# Side-chain recognition between a minibinder and an EF-hand protein

The starting design is a helical minibinder of 93 residues with no well-defined position on its target, an EF-hand domain-containing protein from Boreoeutheria. The target sequence may represent a single domain of that protein.

Target: MDHSNIVSMFEMMDTSNKGTISFVQYREGLKTLGLLNEDEVLKDDGHAITLEKFRAEVCIRPASPQAFARKF

Starting binder: GRYRRVIRAVDRIIRQARRARISASDRRAVIRLGRRIKRQARRVMRAGSEARREKKLIQLKFLISMLALRLWVLGAAPSPDKILDRFARILNN

Predicted complex (target, then binder):
């Protein structure tokens, strides 16, 4: 995943330009990118999700072309 | 064909955004993204090789995913999946 695309997706969810997104937005963003398995449960530590955390998670997770393919 | 149906589906979304009770900046963002998707769909239609078409299709799917997330955050859909399923049906048929 291109770094600029990751930043664009974060910004698309961060409509108030707070620099953070909610846990729900984070989960749906990973799911939409095909980086969250159907049975996977993310732990919500109560902290808002920064761009740095979102980018780090996107970069370390294995891309799932099948998740895109199954949708598309 | 299918890419023209993507364009028509995006045009419907743009029309809805013009009427929606959302901020002017949110409306402009949805319309701009919609226009990007239409341009990318046309690039897929014009691709001169299978390899070039595949690269352009990957980018088209990414842009549609961004639109789905934006519409969900704005309250226009109950989940990004609702939007993605609509476009998936078009692109897979």

All structures and effects on binding described here are computed, not measured. Each mutant is compared with the parent, meaning the best design up to that point.

## Lys61Leu

Once Lys61Leu is introduced, the predicted interaction strengthens greatly. With lysine at this position in helix 3, the binder has no settled pose. Leucine lies against the target's Phe68, Ala69 and Phe72, a nonpolar patch that plausibly accepts a hydrocarbon side chain more readily than a charged one. This mutant becomes the parent.

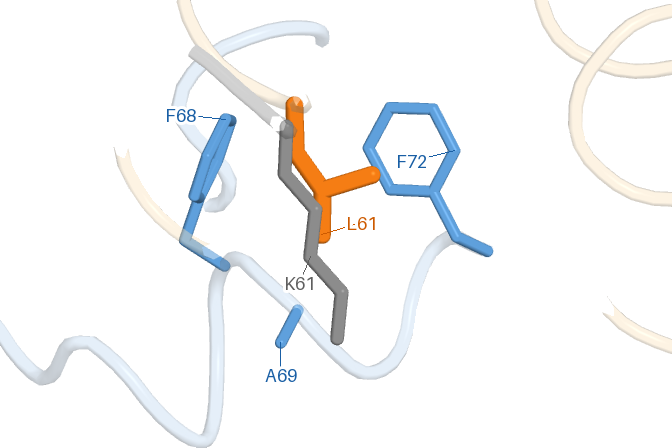
Lys61Leu beside the target's Phe68, Ala69 and Phe72, with the old side chain gray, the new one orange and target residues blue. Each close-up shows one of several predicted models, with close polar atoms joined by dashes; the text follows the consensus of the predictions, so the two can differ.

## Arg70Lys

Arg70Lys brings a large gain in predicted affinity and is carried forward. Both side chains, on helix 3, touch the target's Met12 and hydrogen-bond to its backbone, but lysine gives up target Thr15. Elsewhere, binder Ala29 reaches Met12, while binder Asn92 loses a hydrogen bond to the backbone of target Phe72. These exchanges do not readily explain so large a gain.

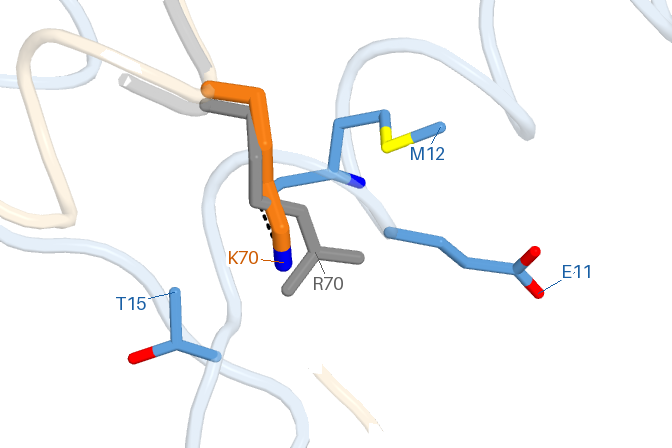
Arg70Lys near the target's Glu11, Met12 and Thr15.

## Leu61Ser

Leu61Ser likely makes the binder looser than the parent, and leucine stays. Serine keeps contact with target Phe72 but loses Phe68 and Ala69, although binder Leu91 now meets Phe72. A small, polar side chain probably covers too little of this hydrophobic patch.

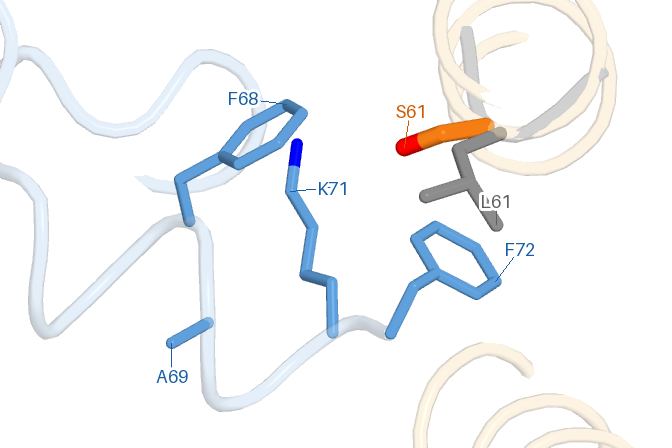
Leu61Ser with the target's Phe68, Ala69, Lys71 and Phe72.

## Leu61Arg

With Leu61Arg, the modelled interaction weakens sharply, so the parent stands. Of leucine's partners on the target, arginine retains only Phe72, and the binder's neighboring Phe62 loses target Phe68. Binder Asp85 gains a salt bridge to target Lys71 and binder Leu91 touches Phe72, without making up the loss. As with lysine, charge seems poorly suited to this site.

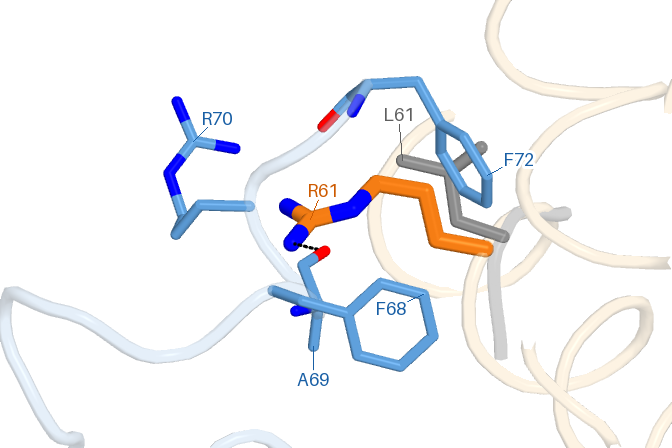
Leu61Arg with the target's Phe68, Ala69, Arg70 and Phe72.

## Leu61Phe and Ile64Leu

As a result of Leu61Phe and Ile64Leu together, predicted affinity is lost, and neither is kept. Phenylalanine meets the same target residues as leucine: Phe68, Ala69 and Phe72. Further along helix 3, Leu64 rests on Phe72, which isoleucine only grazes. The contacts offer no clear reason for the decline, and it cannot be assigned to either change alone.

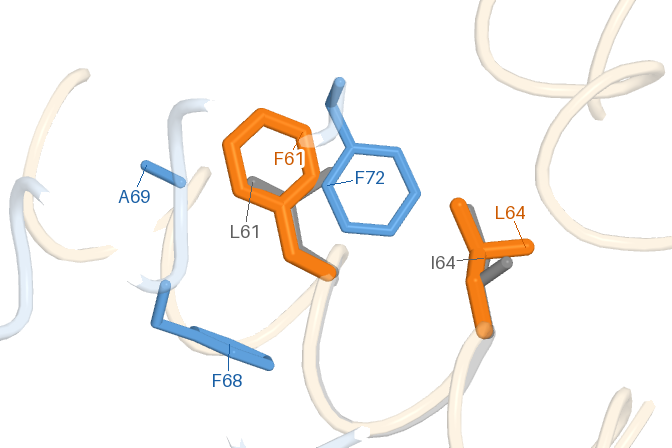
Leu61Phe and Ile64Leu by the target's Phe68, Ala69 and Phe72.

## Ser65Asn and Leu91Lys

Ser65Asn with Leu91Lys likely gives a much looser binder, and the pair is discarded. In the parent, Ser65 of helix 3 brushes the target's Thr32, Phe68 and Phe72, while Leu91 of helix 4 has no consistent partner. The mutant has no reliable pose. Asparagine may crowd the interface, or lysine may disturb helix 4, but the two effects cannot be separated.

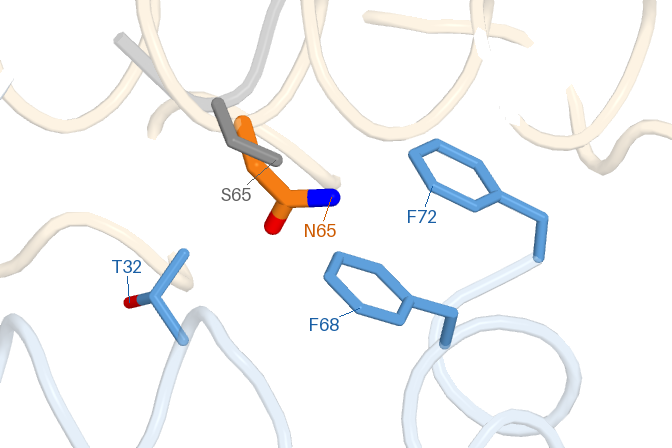
Ser65Asn among the target's Thr32, Phe68 and Phe72.

## Leu69Asn

Once Leu69Asn is introduced, the computed interaction weakens greatly, and the change is dropped. Leu69, on helix 3, nestles among the target's Met9, Met13, Glu28, Gly29 and Thr32. With asparagine, the binder no longer settles into a definite position. An amide is costly to bury without hydrogen-bond partners, so this methionine-lined site probably needs a nonpolar occupant.

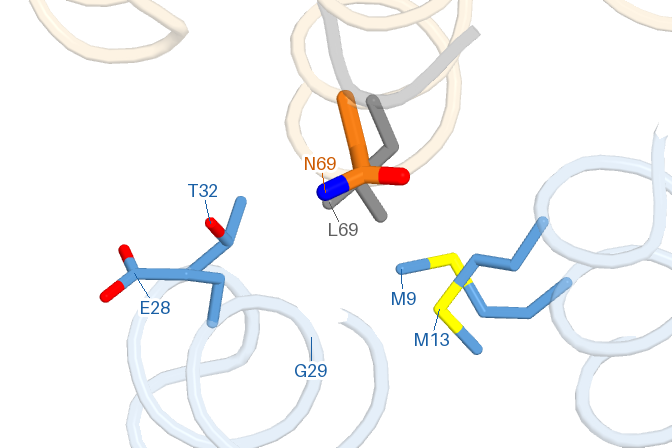
Leu69Asn amid the target's Met9, Met13, Glu28, Gly29 and Thr32.

## Leu91Tyr

Leu91Tyr causes a large loss of predicted affinity and is not retained. Unlike leucine, tyrosine makes steady contact with target Phe72, but the binder's Leu84 and Ala88 both lose their hold on that ring. The bulkier residue may displace the existing packing of helix 4.

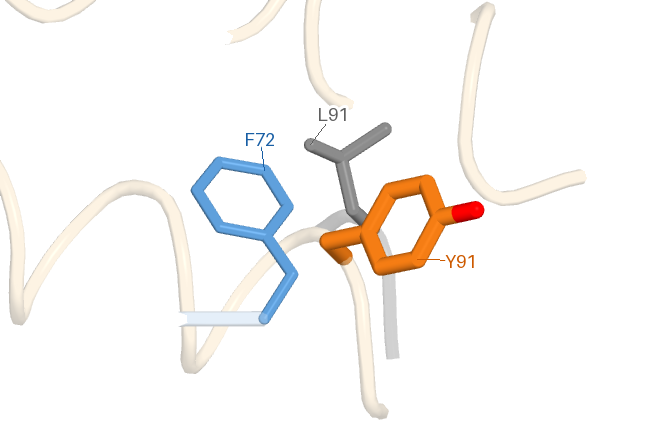
Leu91Tyr next to the target's Phe72.

## Ala88Trp

Ala88Trp likely makes the binder far looser, leaving the parent in place. Both alanine and tryptophan at this helix 4 position touch target Phe72, so the much larger side chain finds no new partner. Crowding is a possible cause, though the contacts do not establish it.

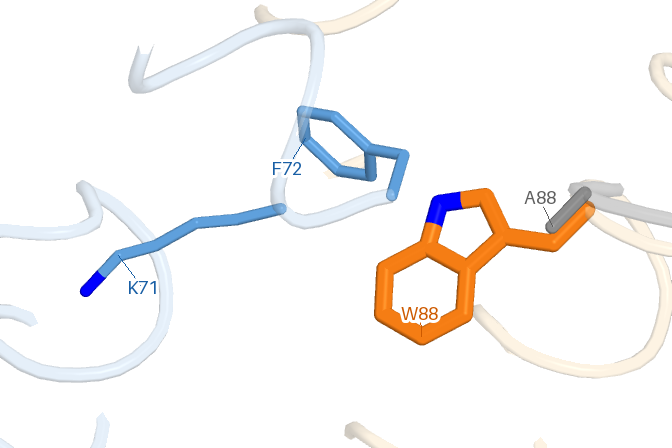
Ala88Trp beside the target's Lys71 and Phe72.

## Leu69Ile

With Leu69Ile, the predicted interaction weakens, and leucine is kept. Isoleucine holds the target's Met9, Met13 and Thr32 but misses Glu28 and Gly29. Binder Ala29 also loses target Met12, binder Lys70 loses its hydrogen bond to the Met12 backbone, and binder Val73 loses target Gln25. Isoleucine branches closer to the main chain than leucine does, which suggests that shape matters here as well as hydrophobicity.

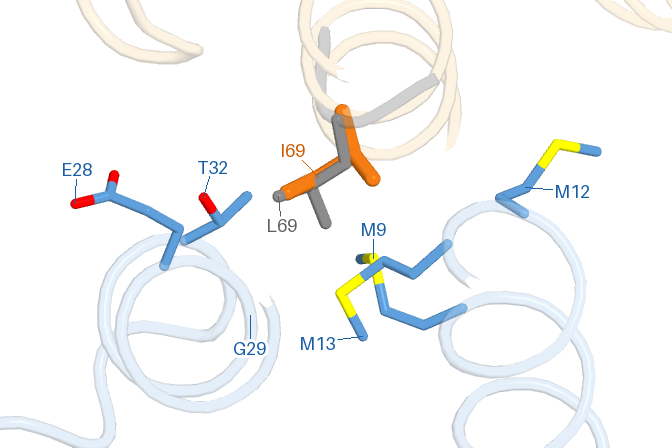
Leu69Ile amid the target's Met9, Met12, Met13, Glu28, Gly29 and Thr32.

## Phe62Gln

As a result of Phe62Gln, computed affinity falls, and the parent is unchanged. The Phe62 ring on helix 3 spans the target's Met1, Asn5, Met9, Leu33 and Phe68, whereas glutamine reaches only Met1 and Phe68. Binder Asn92 regains its hydrogen bond to the target's Phe72 backbone, and binder Ala29 loses target Met12. A flexible amide is probably a poor substitute for a broad ring on this mostly nonpolar surface.

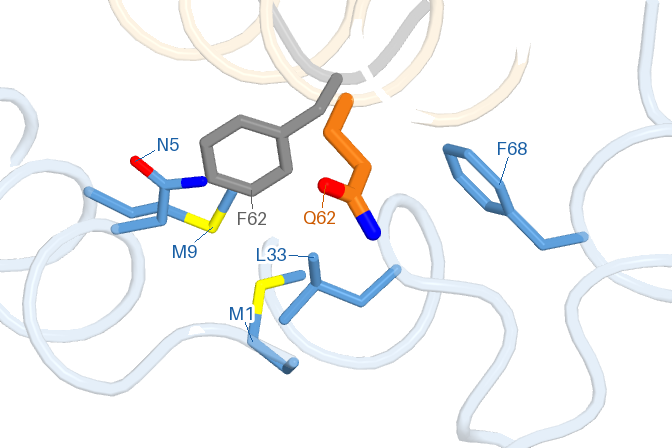
Phe62Gln with the target's Met1, Asn5, Met9, Leu33 and Phe68.

## Asp26Glu

Asp26Glu likely loosens binding and is set aside. Aspartate on helix 2 only skims target Thr15. The longer glutamate rests against it, while binder Ala29 loses target Met12. The charge is the same, and this small trade leaves the cause uncertain.

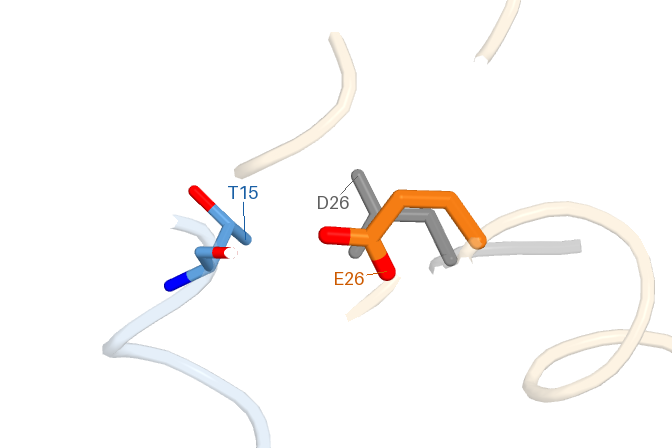
Asp26Glu near the target's Thr15.

## Phe62Tyr

Once Phe62Tyr is introduced, the modelled interaction strengthens, making this mutant the parent. Tyrosine keeps the target's Met1, Leu33 and Phe68 but releases Asn5 and Met9. Target Asn5 instead gains a hydrogen bond from binder Gln59 and packing from binder Met66, while binder Ala29 loses target Met12. Keeping the ring apparently preserves the main nonpolar contact, and the hydroxyl may encourage a better arrangement around Asn5.

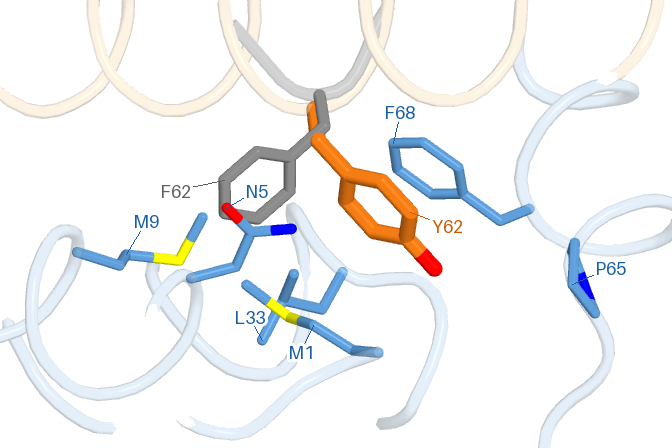
Phe62Tyr with the target's Met1, Asn5, Met9, Leu33, Pro65 and Phe68.

## Lys70Arg

Lys70Arg lowers predicted affinity, so lysine remains. Arginine keeps lysine's interactions with target Met12, adds a hydrogen bond to the backbone of target Glu11 and touches target Thr15. Binder Met66 also reaches Met12. The result agrees with the earlier comparison at this position, but the richer contacts do not account for it.

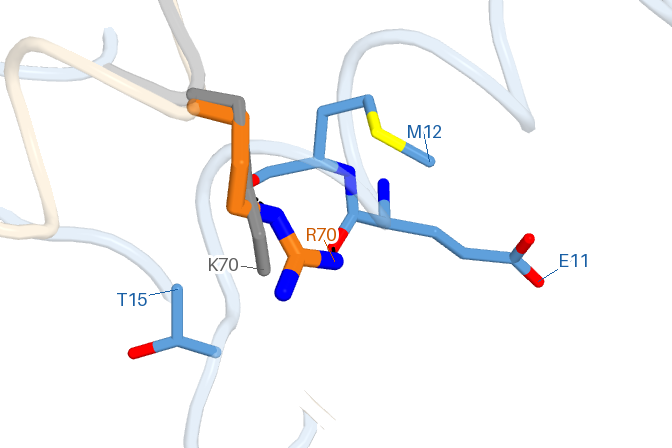
Lys70Arg near the target's Glu11, Met12 and Thr15.

## Ala29Val

Ala29Val likely makes the binder neither tighter nor looser, and it is not adopted. Valine on helix 2 presses against target Met12, which alanine only brushes in this parent. The added contact appears to be worth little.

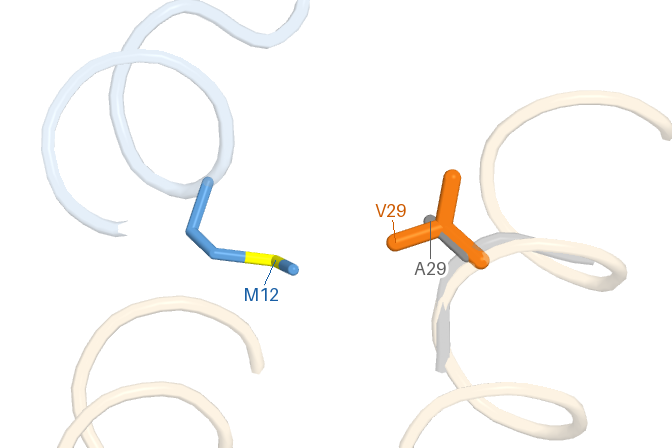
Ala29Val beside the target's Met12.

## Leu74Gln

With Leu74Gln, the predicted interaction persists essentially unaltered, and the parent is retained. Leucine on helix 3 just reaches target Thr15, while glutamine has no regular partner. Binder Lys70 loses its hydrogen bond to the target's Met12 backbone, suggesting that this bond is dispensable here.

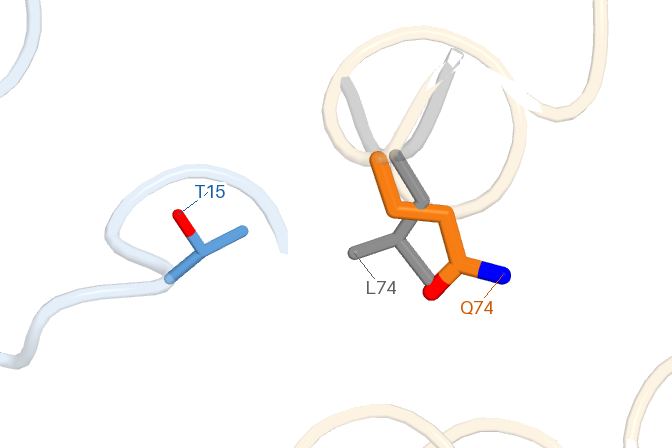
Leu74Gln near the target's Thr15.

## Lys70Arg and Leu74Ile

As a result of Lys70Arg and Leu74Ile together, predicted affinity is gained, and both are kept. Arginine maintains the packing and backbone hydrogen bond at target Met12 and adds Thr15, which Ile74, like leucine, only grazes. Binder Tyr62 picks up target Asn5, and binder Met66 picks up Met12.

Since Lys70Arg alone is unfavorable in the same parent, isoleucine makes the difference when arginine is present. Its own contacts do not show why, though it may act indirectly on the seating of helix 3. Leu74Ile is untested alongside lysine.

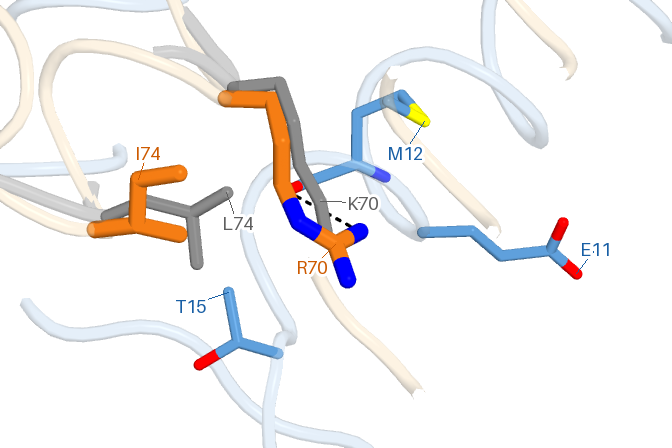
Lys70Arg and Leu74Ile near the target's Glu11, Met12 and Thr15.

## The resulting complex

This last mutant is the best overall, with a well-defined modelled interface and far stronger predicted binding than the starting design. It carries Lys61Leu, Phe62Tyr and Leu74Ile, with position 70 back at its original arginine.

Final binder: GRYRRVIRAVDRIIRQARRARISASDRRAVIRLGRRIKRQARRVMRAGSEARREKKLIQLLYLISMLALRLWVIGAAPSPDKILDRFARILNN

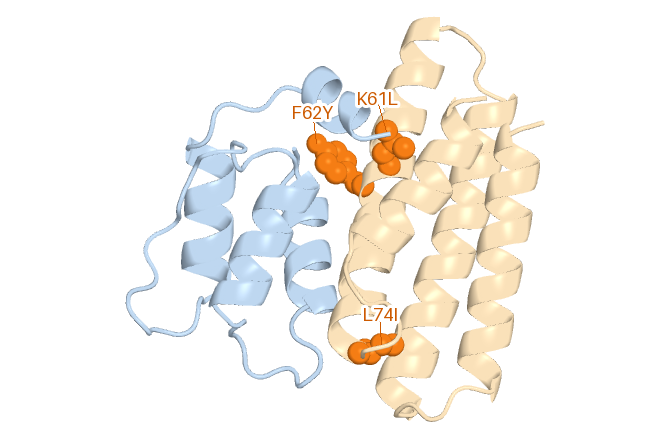
The final complex, with the target pale blue, the binder pale orange and side chains that differ from the start as orange spheres.

## What the target asks of a binder

The predictions favor a largely nonpolar face on helix 3. They call for leucine at binder position 61 against the target's Phe68, Ala69 and Phe72, an aromatic ring at 62, preferably tyrosine, against its Met1, Leu33 and Phe68, and leucine at 69 beside its Met9 and Met13. At 70, lysine is preferred alongside Leu74, but arginine paired with Ile74 does best.

Binder Ile58, Met66, Trp72 and Val73 extend the packing, with Leu33 contributing from helix 2 and Leu84 and Ala88 from helix 4. Binder Gln59 hydrogen-bonds to target Asn5, and binder Asp81 forms a salt bridge with target Lys31. Of these supporting positions, only 88 is tested by substitution.

The predictions disfavor serine or positive charge at 61, an amide at 62 or 69, isoleucine at 69, glutamate at 26, and bulky aromatics at 88 or 91. Extra contacts alone are a poor guide, since the modelled gains seem to depend on how well the hydrophobic face fits as a whole.